The site on this DUF2226 domain-containing protein poses a mixed chemical problem. Its exposed phenylalanines and methionines lie among charged and polar side chains, so a binder has to cover greasy surface without stranding groups that would rather stay in water.

Target sequence: MKKYGLKDIQEEEVDKVLDTYKGGTVSSGDLEKIELTLMNRIKQSVMAVPKIKGTEVMVFLENTRELGGKIKIISEYEGKGLFSRIMGESKVIENLKFQVLDIVEMEIRKSFREYPQIVENFDINIEIVH

Starting design, an 87-residue helical minibinder: SEDEEEDKIAEFYERLMALQRKAYRIRRLNPGSIDDETREKIAKVIAALKELKVDIDEEFDEDDDEDLEAIIAIIENFIEDYEEILQ

Folding the sequences together gives this model.
Amino acid sequence: MKKYGLKDIQEEEVDKVLDTYKGGTVSSGDLEKIELTLMNRIKQSVMAVPKIKGTEVMVFLENTRELGGKIKIISEYEGKGLFSRIMGESKVIENLKFQVLDIVEMEIRKSFREYPQIVENFDINIEIVH
Amino acid sequence: SEDEEEDKIAEFYERLMALQRKAYRIRRLNPGSIDDETREKIAKVIAALKELKVDIDEEFDEDDDEDLEAIIAIIENFIEDYEEILQ
Repeated sequence: MKKYGLKDIQEEEVDKVLDTYKGGTVSSGDLEKIELTLMNRIKQSVMAVPKIKGTEVMVFLENTRELGGKIKIISEYEGKGLFSRIMGESKVIENLKFQVLDIVEMEIRKSFREYPQIVENFDINIEIVH
Repeated sequence: SEDEEEDKIAEFYERLMALQRKAYRIRRLNPGSIDDETREKIAKVIAALKELKVDIDEEFDEDDDEDLEAIIAIIENFIEDYEEILQ
């Protein structure tokens, strides 16, 4: 974990932008910072889910009329335990995918306190691998 | 007895997933600011999650199973998240 303190400072600056966002575009300089901040927050939230042991998060923001874009998440699950044995691997993966989707949308909603409907501007793609 | 224990754990997991999907559906019907009716519906889901945790705690002692620990952690995280939405 390099530059932990620098990431914290950048996140605080971005929070001021996100807390006041009510639609429209953002500066191109803010765009890159928002991408990094969302990527880190989403990764942190998804990694807190039990049975997930690794996550890659990619955020591709669009800034034409309103802020939005695409979010790609690839999460690795542990692949073992009662859930797989009783429900089958396919069902467990489906449930984990839904849990990750819910968490991602909650994180976006929490990040944009004044404009939570921005969640509709994101195309979220989730892949669970093992 | 192990079969009965596993059946109960599976039932608890299914209750959790049903509640999570219900809360998600309610939330997506109101993607913007959540009105009072929606807040009440989410609060009922949170109450059901808390009841689920109580039922699990009554059925099993602490550290009984890694999957139970996972279910409890998921429940606690979702309660925290949904309560934050209701502030």

All structures and outcomes here come from computational predictions of the interface, not from measurements. Each mutant is made from the best design so far and compared with it. Residues belong to the binder unless marked as the target's.

Problem: In helix 1, A10 only grazes the target's I86 and M87. Should A10→K weaken binding?

Solution: No, predicted binding is about the same, and alanine stays. Lysine rests against target M87, apparently adding little.

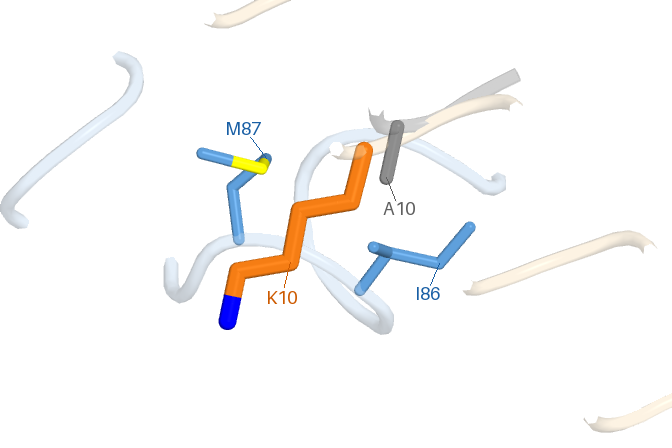
A10→K, with the old side chain gray, the new one orange, and target I86 and M87 blue. In every panel, a dashed line is a polar contact in that particular model; a bond that most other predictions lack is treated as absent in the text.

Problem: M17, in helix 1, lies against the target's N95 and Q99. Does M17→L make a stronger binder?

Solution: Yes, it is predicted to be stronger, and the mutation is kept. Leucine touches the same residues, so the contacts don't explain the gain. Perhaps its less flexible side chain costs less to hold in place.

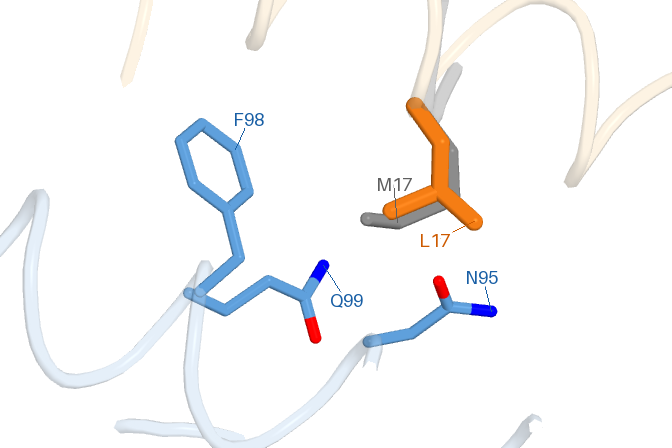
M17→L beside target N95, F98 and Q99.

Problem: P31, in the loop after helix 1, touches target Q117 and E120, and its backbone hydrogen-bonds to target R109. What does P31→L do to binding?

Solution: Little, in the model, so proline stays. Leucine still meets target Q117 and E120, which may compensate for losing the backbone bond.

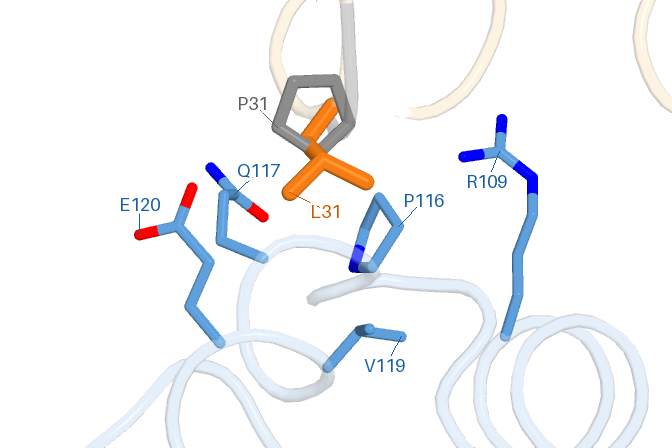
P31→L near target R109, Q117 and E120.

Problem: I85, in helix 3, nestles against target M106 and R109. Should I85→Q bind worse than the best design so far?

Solution: Yes, far worse by prediction. Glutamine keeps the contact with target M106 but loses R109, and the binder's D81 loses its salt bridge to target K110. A polar amide probably covers methionine less well than isoleucine does.

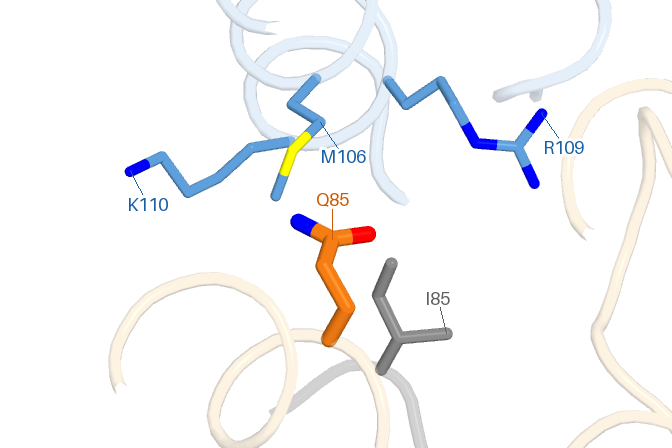
I85→Q with target M106, R109 and K110.

Problem: E14, in helix 1, leans on target M87. Is the E14→D mutant a stronger binder?

Solution: No, it is computed to be weaker. Aspartate leaves target M87 and forms a salt bridge with target K91. The charge is unchanged, so the cost may lie in shorter reach or in aspartate's poorer fit to a helix.

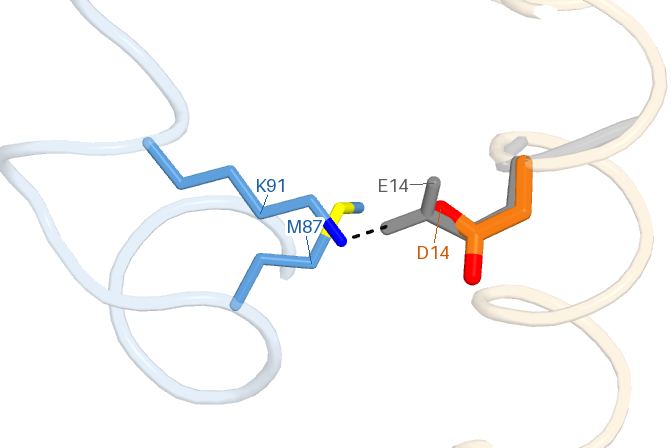
E14→D beside target M87 and K91.

Problem: D81, in helix 3, touches target M106 and pairs with the charge of target K110. How does D81→W affect binding?

Solution: It greatly impairs predicted binding. Tryptophan still meets target M106 but cannot form the salt bridge, and its nonpolar bulk seems a poor substitute.

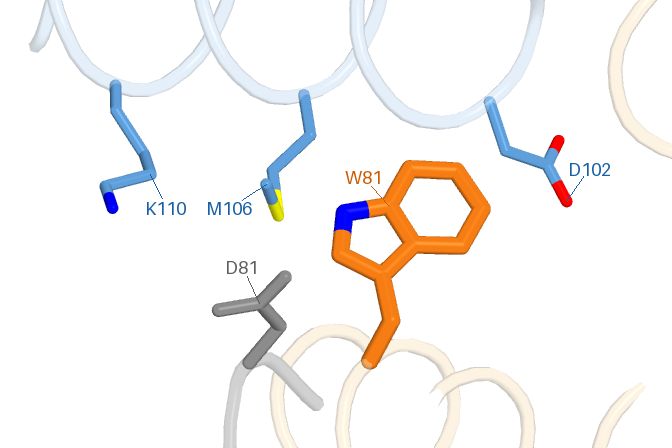
D81→W among target D102, M106 and K110.

Problem: R27, in helix 1, forms salt bridges with target D102 and E105 and touches target M106. Should R27→K weaken binding?

Solution: Yes, the predicted loss is large. Lysine holds on to target D102 and M106 and gains a backbone hydrogen bond to target R109, but lets go of target E105. Arginine's broad guanidinium group probably spans the acids in a way that lysine's amine cannot.

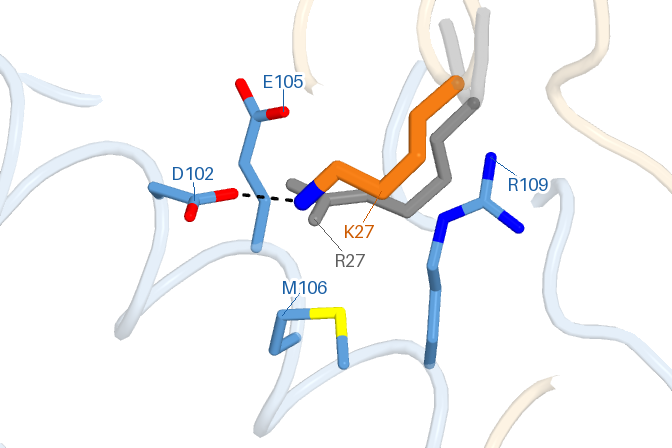
R27→K with target D102, E105, M106 and R109.

Problem: E66, in helix 3, has no lasting contact with the target. Does E66→L strengthen binding?

Solution: No, modelled binding is far weaker. Leucine finds no steady partner either, so direct contacts don't explain it. Elsewhere, Q20 loses its hydrogen bond to target Q99, which may reflect a shift in how the binder sits.

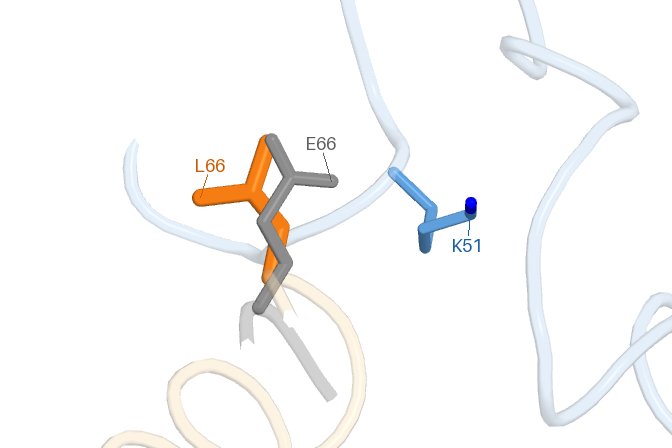
E66→L shown with target K51.

Problem: Q20, in helix 1, rests on target F98 and hydrogen-bonds to target Q99. What does Q20→T do?

Solution: It sharply reduces predicted binding. Threonine stays on target F98 but bonds to target N95 instead, while Y24 loses its hydrogen bond to target E105. Glutamine's reach may help keep the helix aligned.

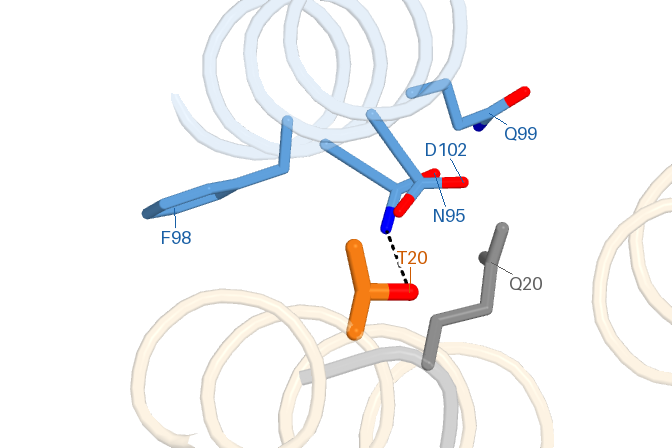
Q20→T among target N95, F98 and Q99.

Problem: S33, in the loop, has no consistent partner on the target. Should S33→P bind worse?

Solution: No, it is expected to bind better, and it joins L17 in the best design so far. Proline brushes target R109, P116 and Q117, and E84 gains a salt bridge to target K110. With such light direct contact, the benefit may come from a stiffer loop.

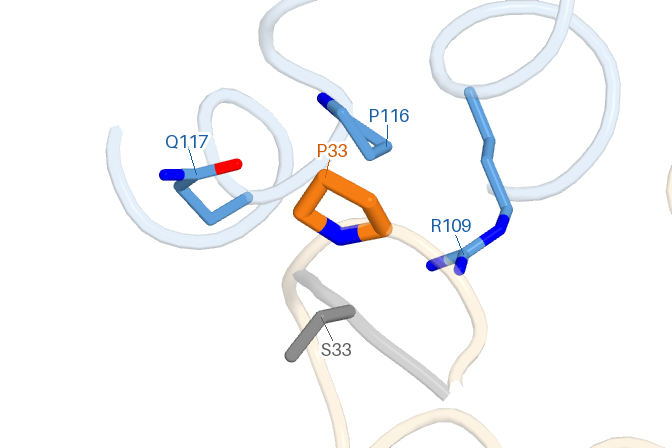
S33→P near target R109, P116 and Q117.

Problem: With P33 in place, A10 sits against target I86. Does A10→K give a stronger binder in this setting?

Solution: No, this time the prediction is weaker binding. Lysine touches target I86 and M87, but neighbouring I9 loses contact with target L82 and F83. A long side chain that was tolerated in the starting design may now disturb the packing next door.

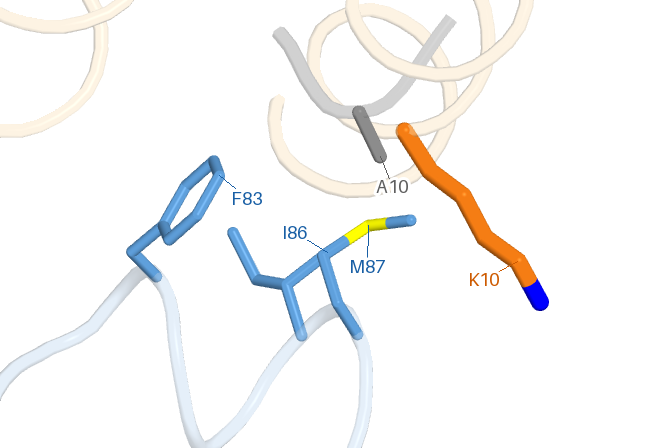
A10→K beside target F83, I86 and M87.

Problem: Q20 still meets target F98 and bonds to target Q99. How does Q20→G affect binding?

Solution: It impairs modelled binding. Glycine scarcely reaches target F98 and, like threonine, loses the bond to target Q99. Its flexibility may also loosen the helix.

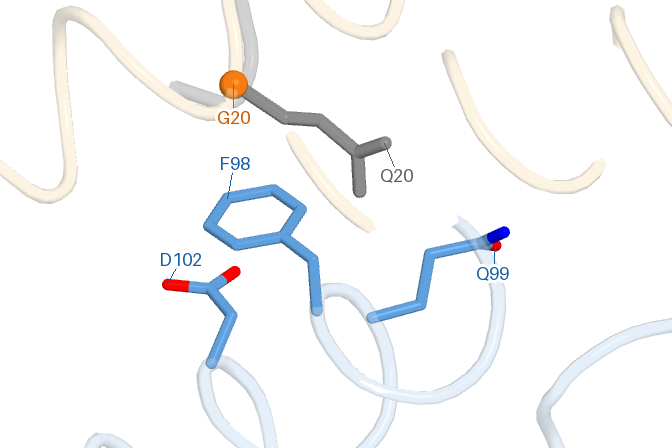
Q20→G with target F98, Q99 and D102.

Problem: D81 lies against target M106 and forms its salt bridge with target K110. Should D81→T weaken binding?

Solution: Yes, and by a wide predicted margin. Threonine keeps the methionine contact but loses the salt bridge. A small and a large neutral replacement fare alike, which points to the missing charge.

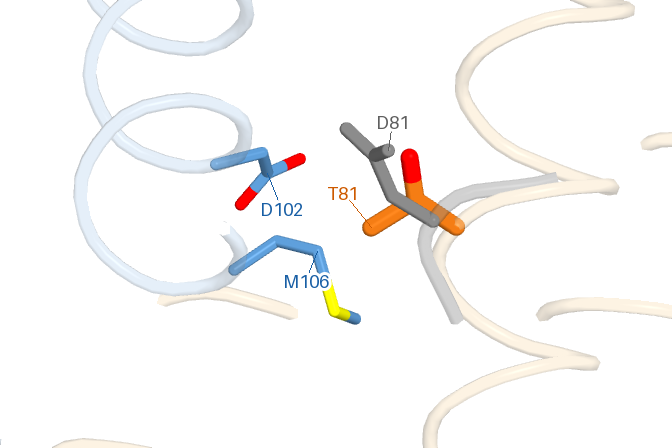
D81→T near target D102 and M106, with the old binder overlaid on the new pose.

Problem: A70, in helix 3, touches target P50. Is A70→Q a stronger binder?

Solution: No, it is computed to be about equivalent, and alanine stays. Glutamine reaches target K51 as well as P50, suggesting there is room here but little reward for filling it.

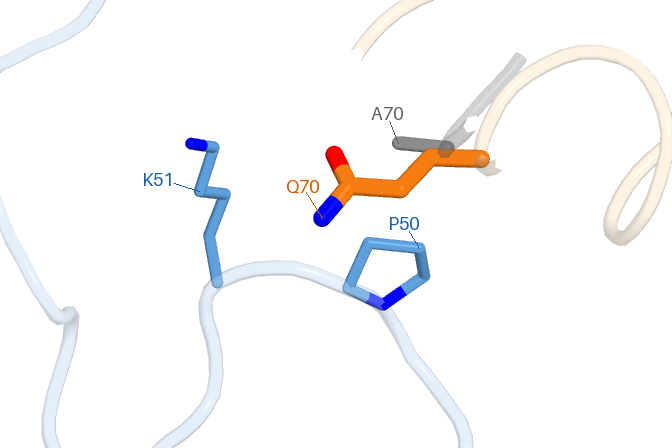
A70→Q beside target P50 and K51.

Problem: D67, in helix 3, forms a salt bridge with target K51, bonds to the backbone of target L82 and touches target F83. What does D67→Q do?

Solution: It lowers predicted binding. Glutamine stays against target F83 and moves its hydrogen bond to the backbone of target G81. The lost salt bridge is a plausible cause.

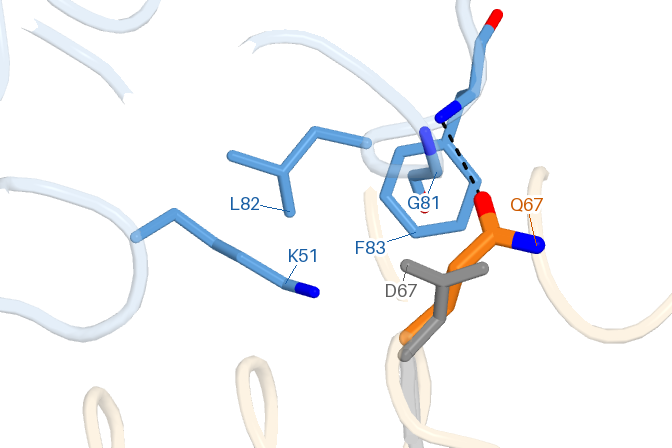
D67→Q among target K51, G81, L82 and F83.

Problem: Y24, in helix 1, lies across target F98, D102 and E105, hydrogen-bonding to that glutamate. Should Y24→V bind worse?

Solution: No, it is predicted to bind better, and valine is carried forward. It keeps target F98 and D102 but gives up E105. Meanwhile, R27 settles against target E105, and Y82 gains a hydrogen bond to target D102. A compact side chain may let these neighbours move in.

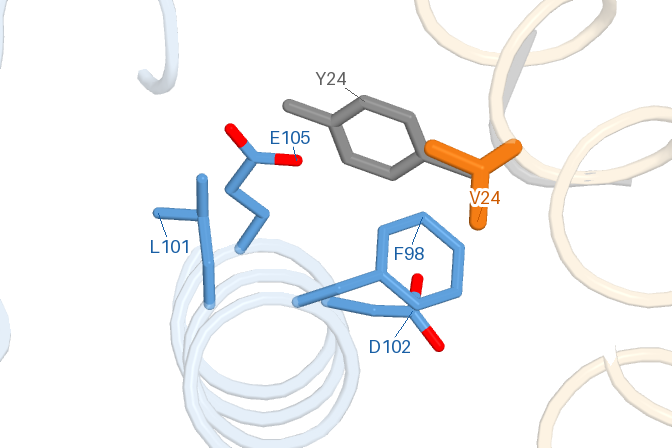
Y24→V with target F98, D102 and E105.

Problem: With V24 a turn away, Q20 keeps its contact with target F98 and its bond to target Q99. Does Q20→H strengthen binding?

Solution: No, the prediction is far weaker, and the model cannot place this mutant reliably, so its contacts are unknown. The rigid ring may fail to mimic glutamine, but that is a guess.

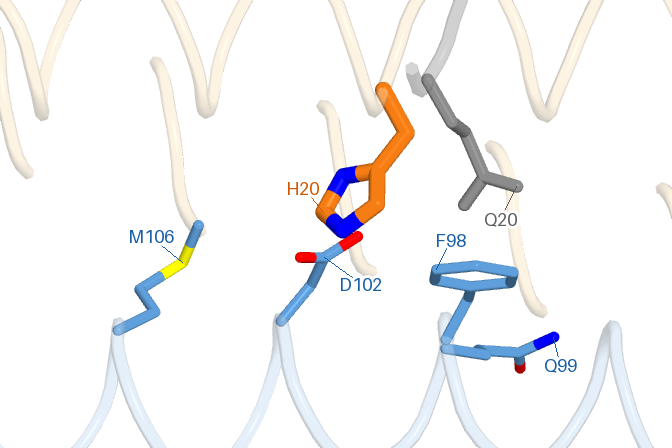
Q20→H shown with target F98, Q99 and D102.

Problem: V24 sits against target F98 and D102. How does V24→M affect binding?

Solution: It impairs predicted binding, so valine stays. Methionine adds contact with target L101, but R27 loses its salt bridge to target E105, and R21 its hydrogen bond to target N95. As with tyrosine, a longer side chain may get in its neighbours' way.

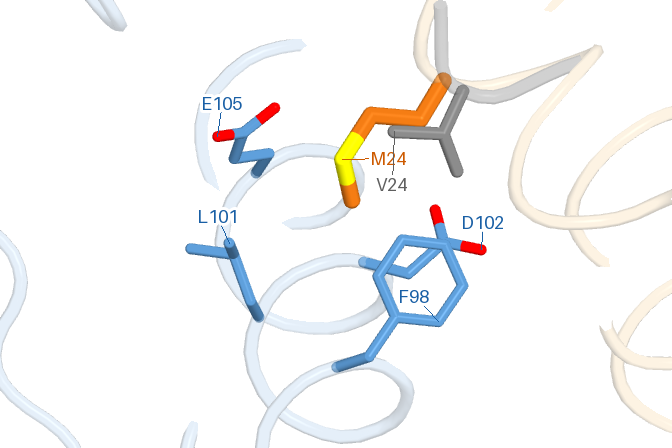
V24→M among target F98, L101, D102 and E105.

The best design overall combines M17→L, S33→P and Y24→V. It is predicted to bind far better than the start, and its interface is modelled with confidence.

Final sequence: SEDEEEDKIAEFYERLLALQRKAVRIRRLNPGPIDDETREKIAKVIAALKELKVDIDEEFDEDDDEDLEAIIAIIENFIEDYEEILQ

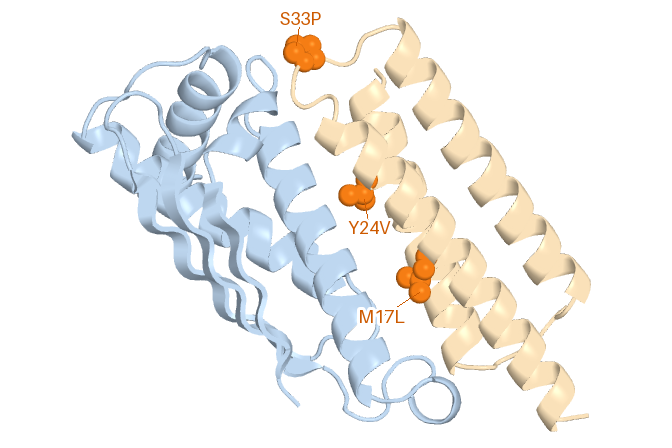
The final complex, with the target pale blue, the binder pale orange and the mutated side chains as orange spheres.

So what does this target want? Along helix 1, the predictions favor leucine at 17 against target N95, and a compact valine at 24 against target F98 and D102. Beside them they favor polar side chains with reach: glutamate at 14, glutamine at 20 for target Q99, and arginine at 27 for target D102 and E105. In the loop, they favor proline at 33, next to target P116.

On helix 3, they favor an acid at 81 for target K110 and a nonpolar isoleucine at 85 for target M106. The acids at 66 and 67 also look worth keeping, although E66 has no steady partner and D67 retains only its contact with target F83 in the final model.

The predictions argue against removing those charges, replacing Q20, enlarging position 24, or assuming that a swap is harmless because it preserves charge. Extra reach at 10 or 70 brings no predicted benefit.